# Fitting a minibinder to the strand edge of a salivary peptide

A tryptophan, with two tyrosines nearby, marked one end of the binding site on our target, a salivary secreted peptide from Aculeata. From this aromatic patch, an acidic strand edge ran toward a loop bearing an arginine. The binding effects described here, like the structures behind them, were computed rather than measured.

Target sequence: MRFRFSAFLLLCAVSLATQEVWECQEDVDDELIWEYVVRRPYRIGGYQEVEADYGPTNARITCIRINSLSDEDNGAAWVTAGGIGYNFVKLKFRSKYSQGLHYRVFVYGRPTPRGLWLF

Starting binder, 70 residues: QEFSEEFYDRALERFVEILKSEGDEVLYYEREGNVLIAEIRKSDGSIEEKHVKVDENGRFRPGPTIRIKQ

Here is the predicted structure of the unmutated complex.
């Protein structure tokens, strides 16, 4: 595995939509709680906004990965509430002008310890 | 997954029936394995895409809700 861009690069995994978008660099021991797609077809003449709400759930979220599946249908995505450290997450997506949205989202977590201590 | 494809197809039918019984208009639905997905129009006209997963006991576990803003 000899590569030209040692330091950087978001390209080097070159699977840019995969490991380099791990926001948390968490261990493989975290449980994949949910995996889902956010997809909207393009619509001429504006921007599209979508909010994806997950939870509350009985697990603490440890990692959220958002992979773009299309250059054209790839605007912006961000957390608006909850997320890592919480038992819920709200994501918002905003398209490029006249474009759609196409992402795959992975949510990882661990069971909430406090539930065990109540008994 | 651990049930037959027919079982999951019937589960999808039940999911859609529940949504309709709650007053939602079901615009589109599909299944991917044990994940059931439906796009609905709410009474206020807003559009949502709901996800549930059929667990190993055949029960629905709620997943993300995607809300389309306009």
């Amino acid at each position: 595995m000899r590569f030209r861009f040692s330091a950087f690069l978001l390209l080097c995994a070159v699977s840019l939509a995969t490991q380099e978008v791990w926001e948390c660099q968490e261990d493989v021991d975290d449980e994949l709680i949910w995996e889902y797609v956010v997809r909207r077809p393009y619509r001429i003449g504006g921007y599209q906004e979508v909010e994806a709400d997950y939870g509350p759930t009985n697990a603490r979220i440890t990692c959220i990965r958002i992979n773009s599946l299309s250059d054209e249908d790839n605007g912006a995505a961000w957390v608006t509430a909850g997320g890592i450290g919480y038992n819920f997450v709200k994501l918002k997506f905003r398209s490029k002008y006249s474009q759609g949205l196409h992402y795959r989202v992975f949510v990882y977590g661990r069971p909430t310890p406090r539930g065990l201590w109540l008994f | 997954q651990e049930f037959s494809e027919e079982f999951y197809d019937r589960a999808l039918e039940r999911f859609v029936e529940i949504l309709k019984s709650e007053g939602d208009e079901v615009l589109y639905y599909e299944r991917e394995g044990n994940v059931l997905i439906a796009e609905i129009r709410k009474s206020d006209g807003s559009i949502e895409e709901k996800h549930v997963k059929v667990d190993e006991n055949g029960r629905f576990r709620p997943g993300p809700t995607i809300r389309i803003k306009q």

The binder's fourth strand and tail lay along that edge, with T65, R67 and K69 pairing backbone to backbone with target D53, E51 and E49. Binder H51, K53 and P64 leaned on the tryptophan, W34. A script chose the mutations and applied them to the best design so far, which we will call the template. Mutated residues always belonged to the binder.

## 1. E39->Q and Q70->H

E39, on the second strand, grazed target R40, while the terminal Q70 brushed target R43. The pair was predicted to be neutral, and the template stayed. Both replacements kept the same faint contacts, which suggested that little depended on either side chain here.

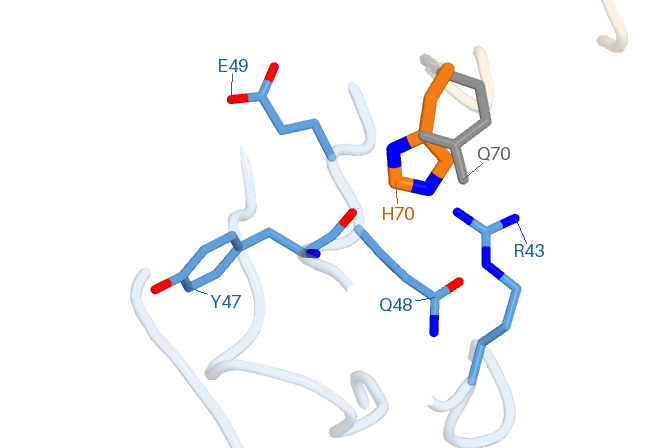
Q70->H near target R43, Y47, Q48 and E49, with the old side chain gray, the new one orange and the target's residues blue. The close-ups each come from a single predicted structure, whose polar contacts are dashed; some don't hold up in repeat predictions, and the text doesn't count them.

## 2. E39->R and P62->M

E39 again started near target R40, and P62, on the fourth strand, just reached target W34 and Y54. Predicted binding was weaker. The methionine stayed peripheral, but R39 put a positive charge beside target R40. Repulsion was a plausible cause, since uncharged glutamine had been tolerated.

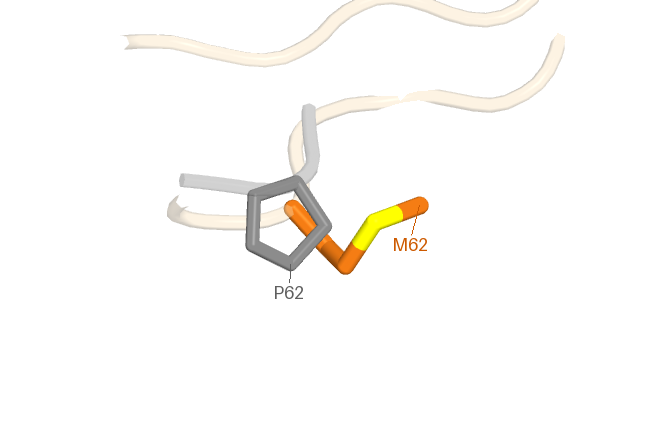
P62->M, with no target residue close enough to be drawn.

## 3. I66->Y and R67->K

Midway along the pairing strand, I66 lightly touched target Y36, V38, V50, A52 and their neighbors, while R67 formed a salt bridge with target D53. The result was a large predicted loss. The binder could no longer be placed reliably. Tyrosine may have been too bulky, though the lysine could also have contributed.

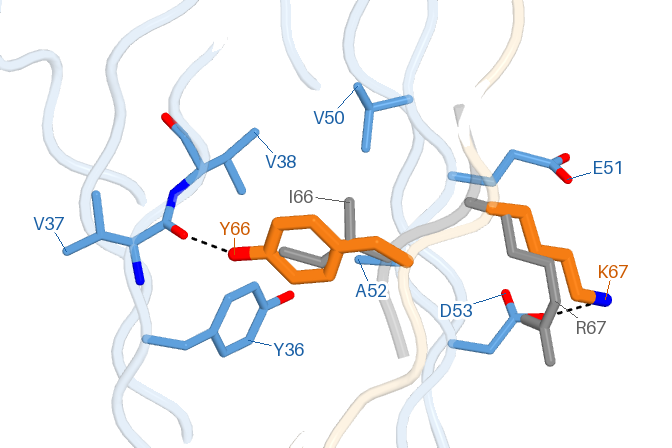
I66->Y and R67->K with target Y36, V38, V50, E51, A52 and D53.

## 4. I66->F and I68->K

I66 faced that same largely hydrophobic patch, and I68, further along the strand, rested against target R40. This design was a far poorer predicted binder, with no dependable bound arrangement. A ring might have crowded the patch, or the lysine might have been repelled by target R40.

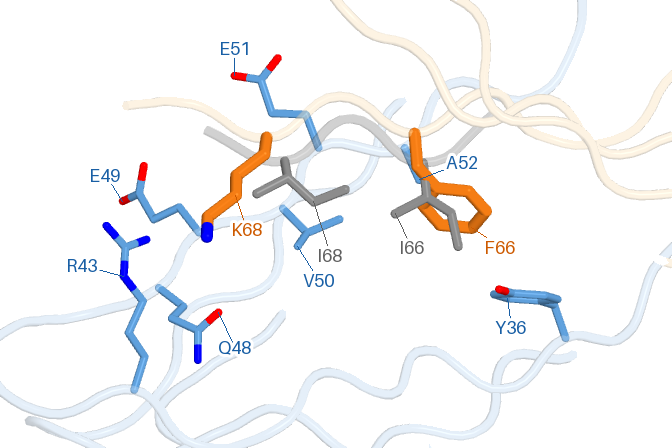
I66->F and I68->K with target Y36, R43, E49, V50 and A52.

## 5. P64->I and Q70->S

P64 sat against target W34, Y36 and Y54, and Q70 skimmed target R43. The predicted effect was negative. Yet I64 kept the aromatic contacts and added target A52 and D53, while S70 hydrogen-bonded to target R43 and E49. The contacts did not explain the loss.

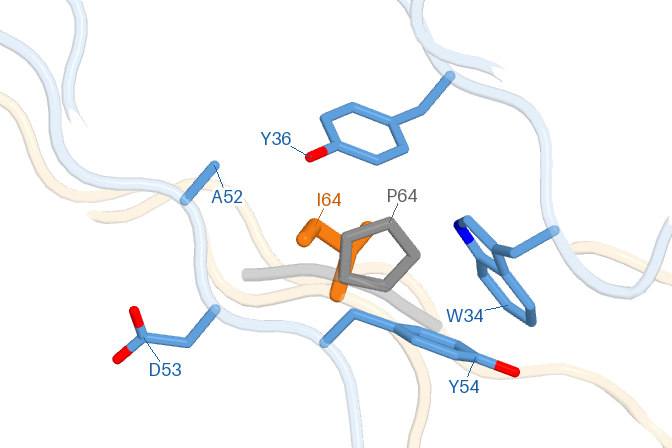
P64->I among target W34, Y36, A52, D53 and Y54.

## 6. I66->R and Q70->M

I66 lay loosely over target V38, V50 and A52, with Q70 at the fringe of target R43. These mutations were predicted to be strongly deleterious, and no clear binding mode emerged. The likelier culprit was the arginine, because burying a charge among nonpolar side chains is costly.

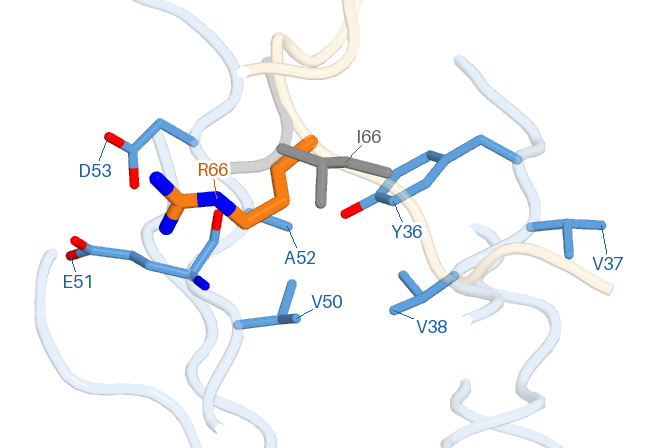
I66->R, laid onto the earlier design's pose, with target Y36, V38, V50 and A52.

## 7. I68->V and K69->L

I68 touched target R40, and K69, just past the strand, lay against target E49. Predicted binding was much stronger, and this design became the template.

V68 still met target R40. L69 kept the backbone bond to target E49 and spread across E49, V50 and E51. Its neighbors settled too, binder I66 against target A52 and binder Q70 into backbone pairing with target E49. Leucine probably suited the nonpolar stems of the glutamates, and valine favors extended strands, but their contributions could not be separated.

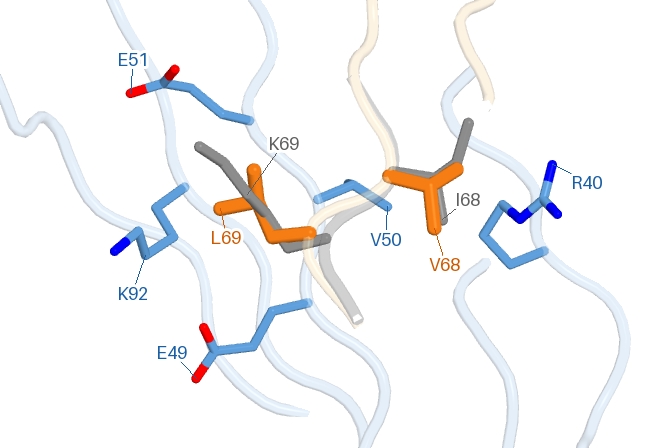
K69->L and I68->V with target R40, E49, V50, E51 and K92.

## 8. P64->W and T65->N

In the new template, P64 still occupied the aromatic patch, and T65 paired with the backbone of target D53. A large predicted loss followed. N65 kept the pairing, and W64 reached as far as target L91, V105 and V107. However, binder I66 lost its hold on target V38 and V50, and binder E39 lost a salt bridge to target R40. The big ring may have pried the neighboring interface apart.

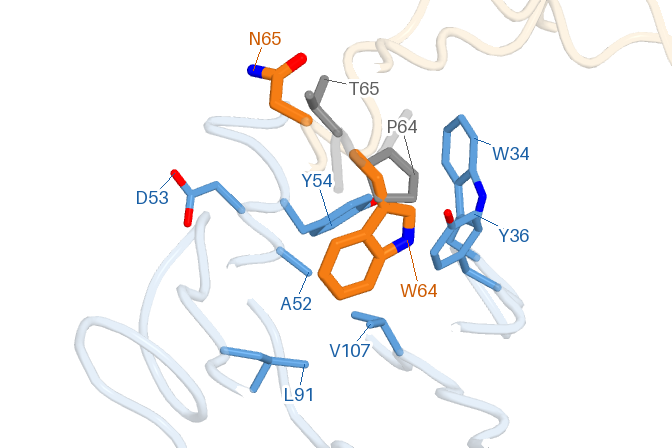
P64->W and T65->N with target W34, Y36, D53, Y54, L91 and V107.

## 9. I47->V and P64->D

I47, on the third strand, had no lasting contact with the target, whereas P64 nestled against target W34, Y36 and Y54. Predicted binding was much weaker, and the binder's position became uncertain. A carboxylate among aromatic rings seemed a more probable cause than the conservative change at 47.

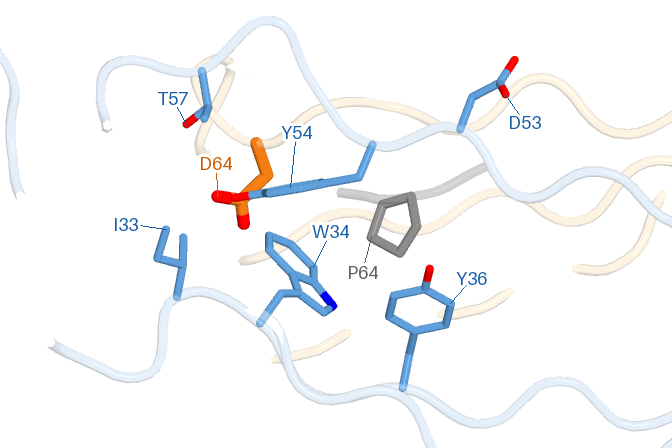
P64->D, laid onto the earlier design's pose, with target W34, Y36 and Y54.

## 10. G63->S and L69->Q

G63, on the fourth strand, grazed target W34, D53 and Y54, and L69 covered target E49 through E51. The predicted effect was strongly negative, leaving no trustworthy complex to inspect. Glutamine may have given up leucine's nonpolar fit, or serine may have restricted a backbone that needed glycine.

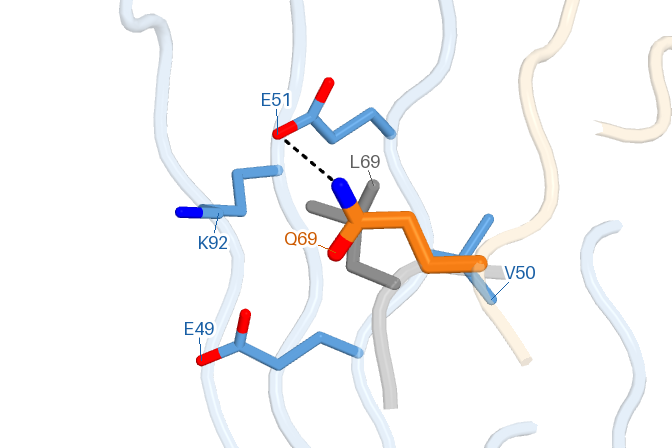
L69->Q beside target E49, V50, E51 and K92.

## 11. K53->E and R61->Y

From the third strand, K53 lay on target W34 and hydrogen-bonded to the backbone of target I33, while R61, on the fourth, only brushed W34. This was a far poorer predicted binder. E53 still touched the tryptophan but lost the hydrogen bond, and Y61 met target W117. Glutamate cannot donate to a backbone carbonyl as lysine does, which may account for part of the loss.

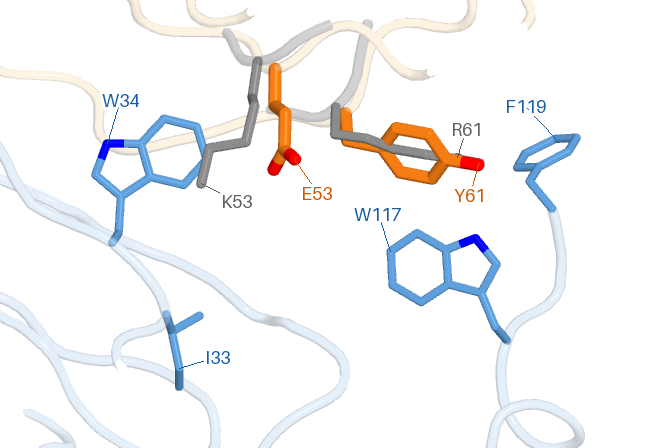
R61->Y and K53->E with target I33, W34, W117 and F119.

## 12. R61->P and Q70->E

R61 was at the margin of target W34, while Q70 touched target Q48 and paired with target E49. Predicted binding was essentially unchanged, so the template stood. P61 made no steady contact, E70 traded the glutamine's contacts for a salt bridge with target R43, and binder V35 reached target W34. Gains and losses perhaps cancelled.

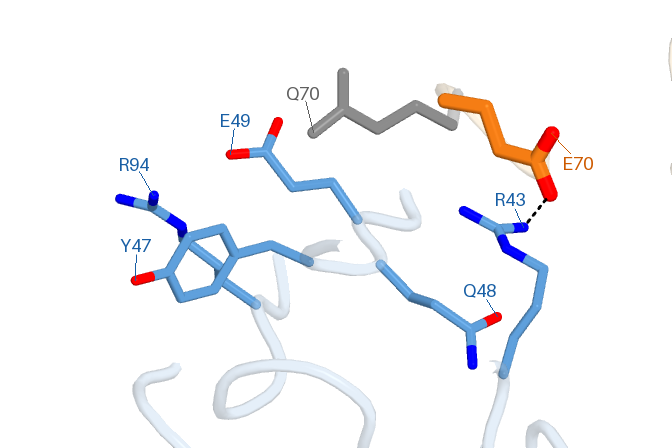
Q70->E with target R43, Y47, Q48, E49 and R94.

## 13. R67->Y and Q70->N

R67 paired with the backbone of target E51 and formed a salt bridge with target D53, and Q70 lay along target Q48 and E49. The mutations brought a predicted gain, and both entered the template.

Y67 kept the backbone bond and rested on target D53, so the salt bridge appeared dispensable. N70 hydrogen-bonded to the backbones of target Y47 and E49 and, through its own backbone, to target R43. Binder V35 also met target W34. The shorter amide may have fitted the target's loop better, although neither mutation was tested alone.

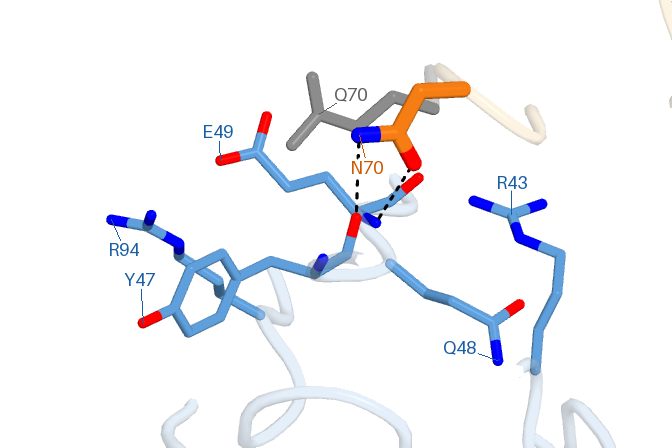
Q70->N with target R43, Y47, Q48, E49 and R94.

## 14. E39->A and L69->W

E39 formed a salt bridge with target R40, and L69 lay across target E49, V50 and E51. The pair was predicted to be highly deleterious. Neither replacement held a steady contact, and binder N70 lost target R43, Y47 and Q48. Tryptophan's bulk probably dislodged the tail, and the missing salt bridge may have added to the cost.

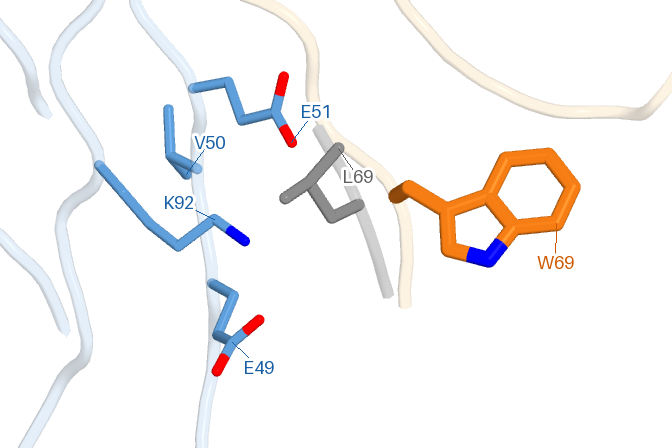
L69->W with target E49, V50, E51 and K92.

## 15. I66->F and Y67->A

I66 was now seated on target V38, V50 and A52, with Y67 against target D53. Predicted binding was far weaker, and no reliable placement was found. Alanine removed a ring that had made contact, but this repeated setback with an aromatic residue at 66 pointed to limited room there.

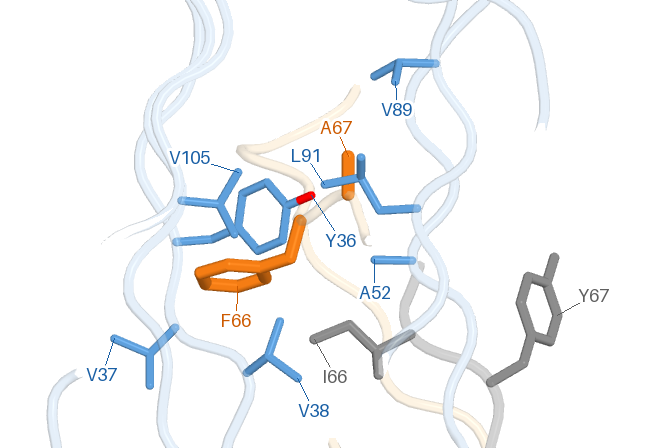
I66->F and Y67->A, laid onto the earlier design's pose, with target Y36, V38, A52 and L91.

## 16. T65->R and L69->H

T65 and L69 held opposite ends of the backbone pairing, at target D53 and E49. The predicted loss was large. With the bound arrangement uncertain, contacts could offer no explanation, though histidine, like glutamine, may have been too polar to replace leucine.

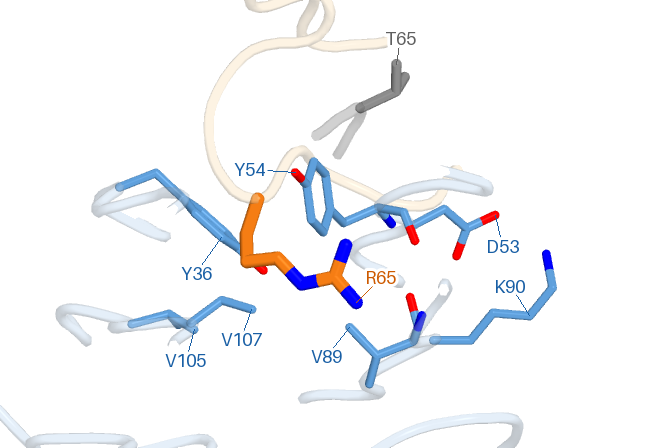
T65->R, laid onto the earlier design's pose, with target Y36, D53, Y54 and K90.

## 17. E49->I and P64->L

The binder's own E49, on its third strand, skimmed target V37, and P64 sat in the aromatic patch. The predicted effect was sharply negative. I49 only grazed target R40. L64 kept the aromatic contacts and added target A52, but binder V35 and H51 came away from target W34, and L69 from target E51. Leucine may have propped the binder away where compact proline let it lie close.

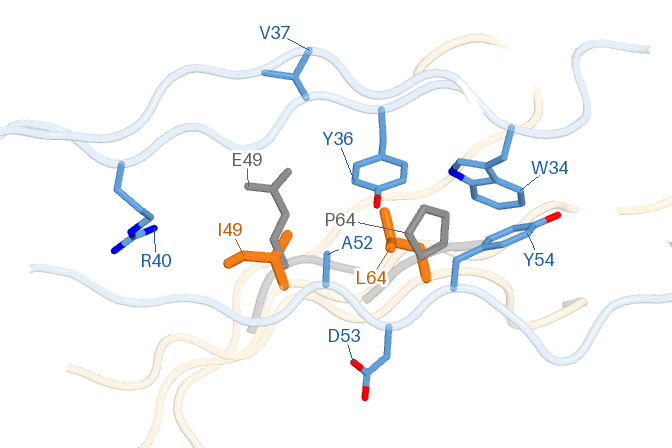
P64->L and E49->I with target W34, Y36, V37, R40 and Y54.

## 18. T65->V and L69->Y

T65 paired with target D53, and L69 covered target E49 through E51. This design was a poorer predicted binder. Both backbone bonds survived, and Y69 even added a hydrogen bond to target E51, but binder N70 lost its bond to target Y47. The larger ring may have shifted the tail, though a cost from valine could not be excluded.

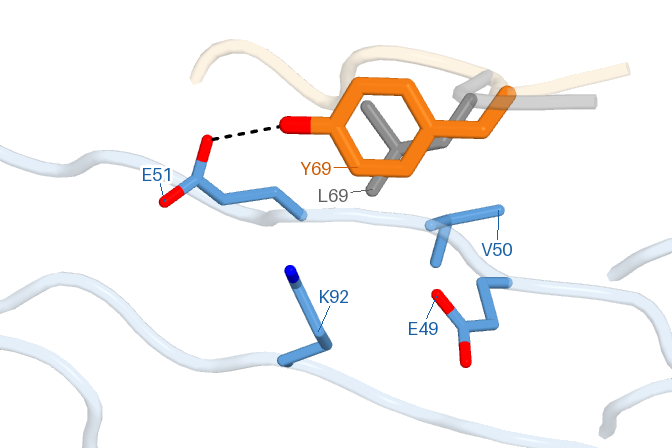
L69->Y with target E49, V50, E51 and K92.

## What this target wanted from a binder

The best was design 13, carrying R67->Y, I68->V, K69->L and Q70->N. Its predicted binding was far stronger than the starting binder's, and its interface was modelled with confidence.

Final sequence: QEFSEEFYDRALERFVEILKSEGDEVLYYEREGNVLIAEIRKSDGSIEEKHVKVDENGRFRPGPTIYVLN

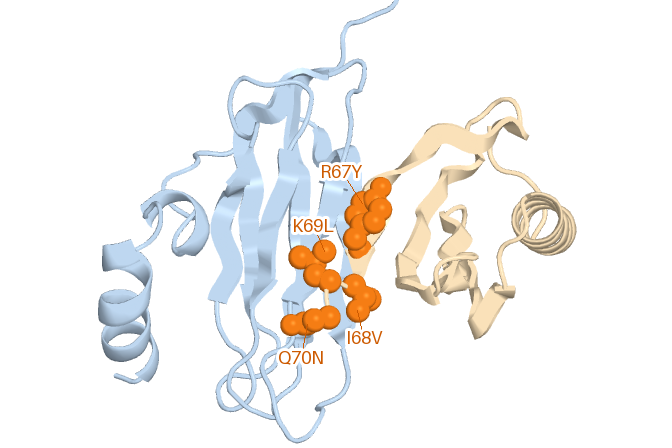
The whole final complex, with the target pale blue, the binder pale orange and the side chains that differ from the start as orange spheres.

So what did the predictions favor? The foundation was backbone pairing of binder positions 65, 67 and 69 with target D53, E51 and E49. Along that strand they favored modest nonpolar side chains: proline at 64 in the aromatic patch, isoleucine at 66 over target V38, V50 and A52, valine at 68 and leucine at 69. Tyrosine at 67 and a short hydrogen-bonding amide at 70 were favored together. Around the strand, binder V35, H51 and K53 gathered on target W34, and binder E39 met target R40.

The predictions disfavored designs that replaced P64, put a ring or charge at 66, swapped L69 for something polar or aromatic, or reversed the charge at 39 or 53. Because the mutations came in pairs, each of these preferences remained an inference. Overall, the acidic edge did not need positive partners in these models, and extra contacts at one position were a poor trade when the neighboring positions lost theirs.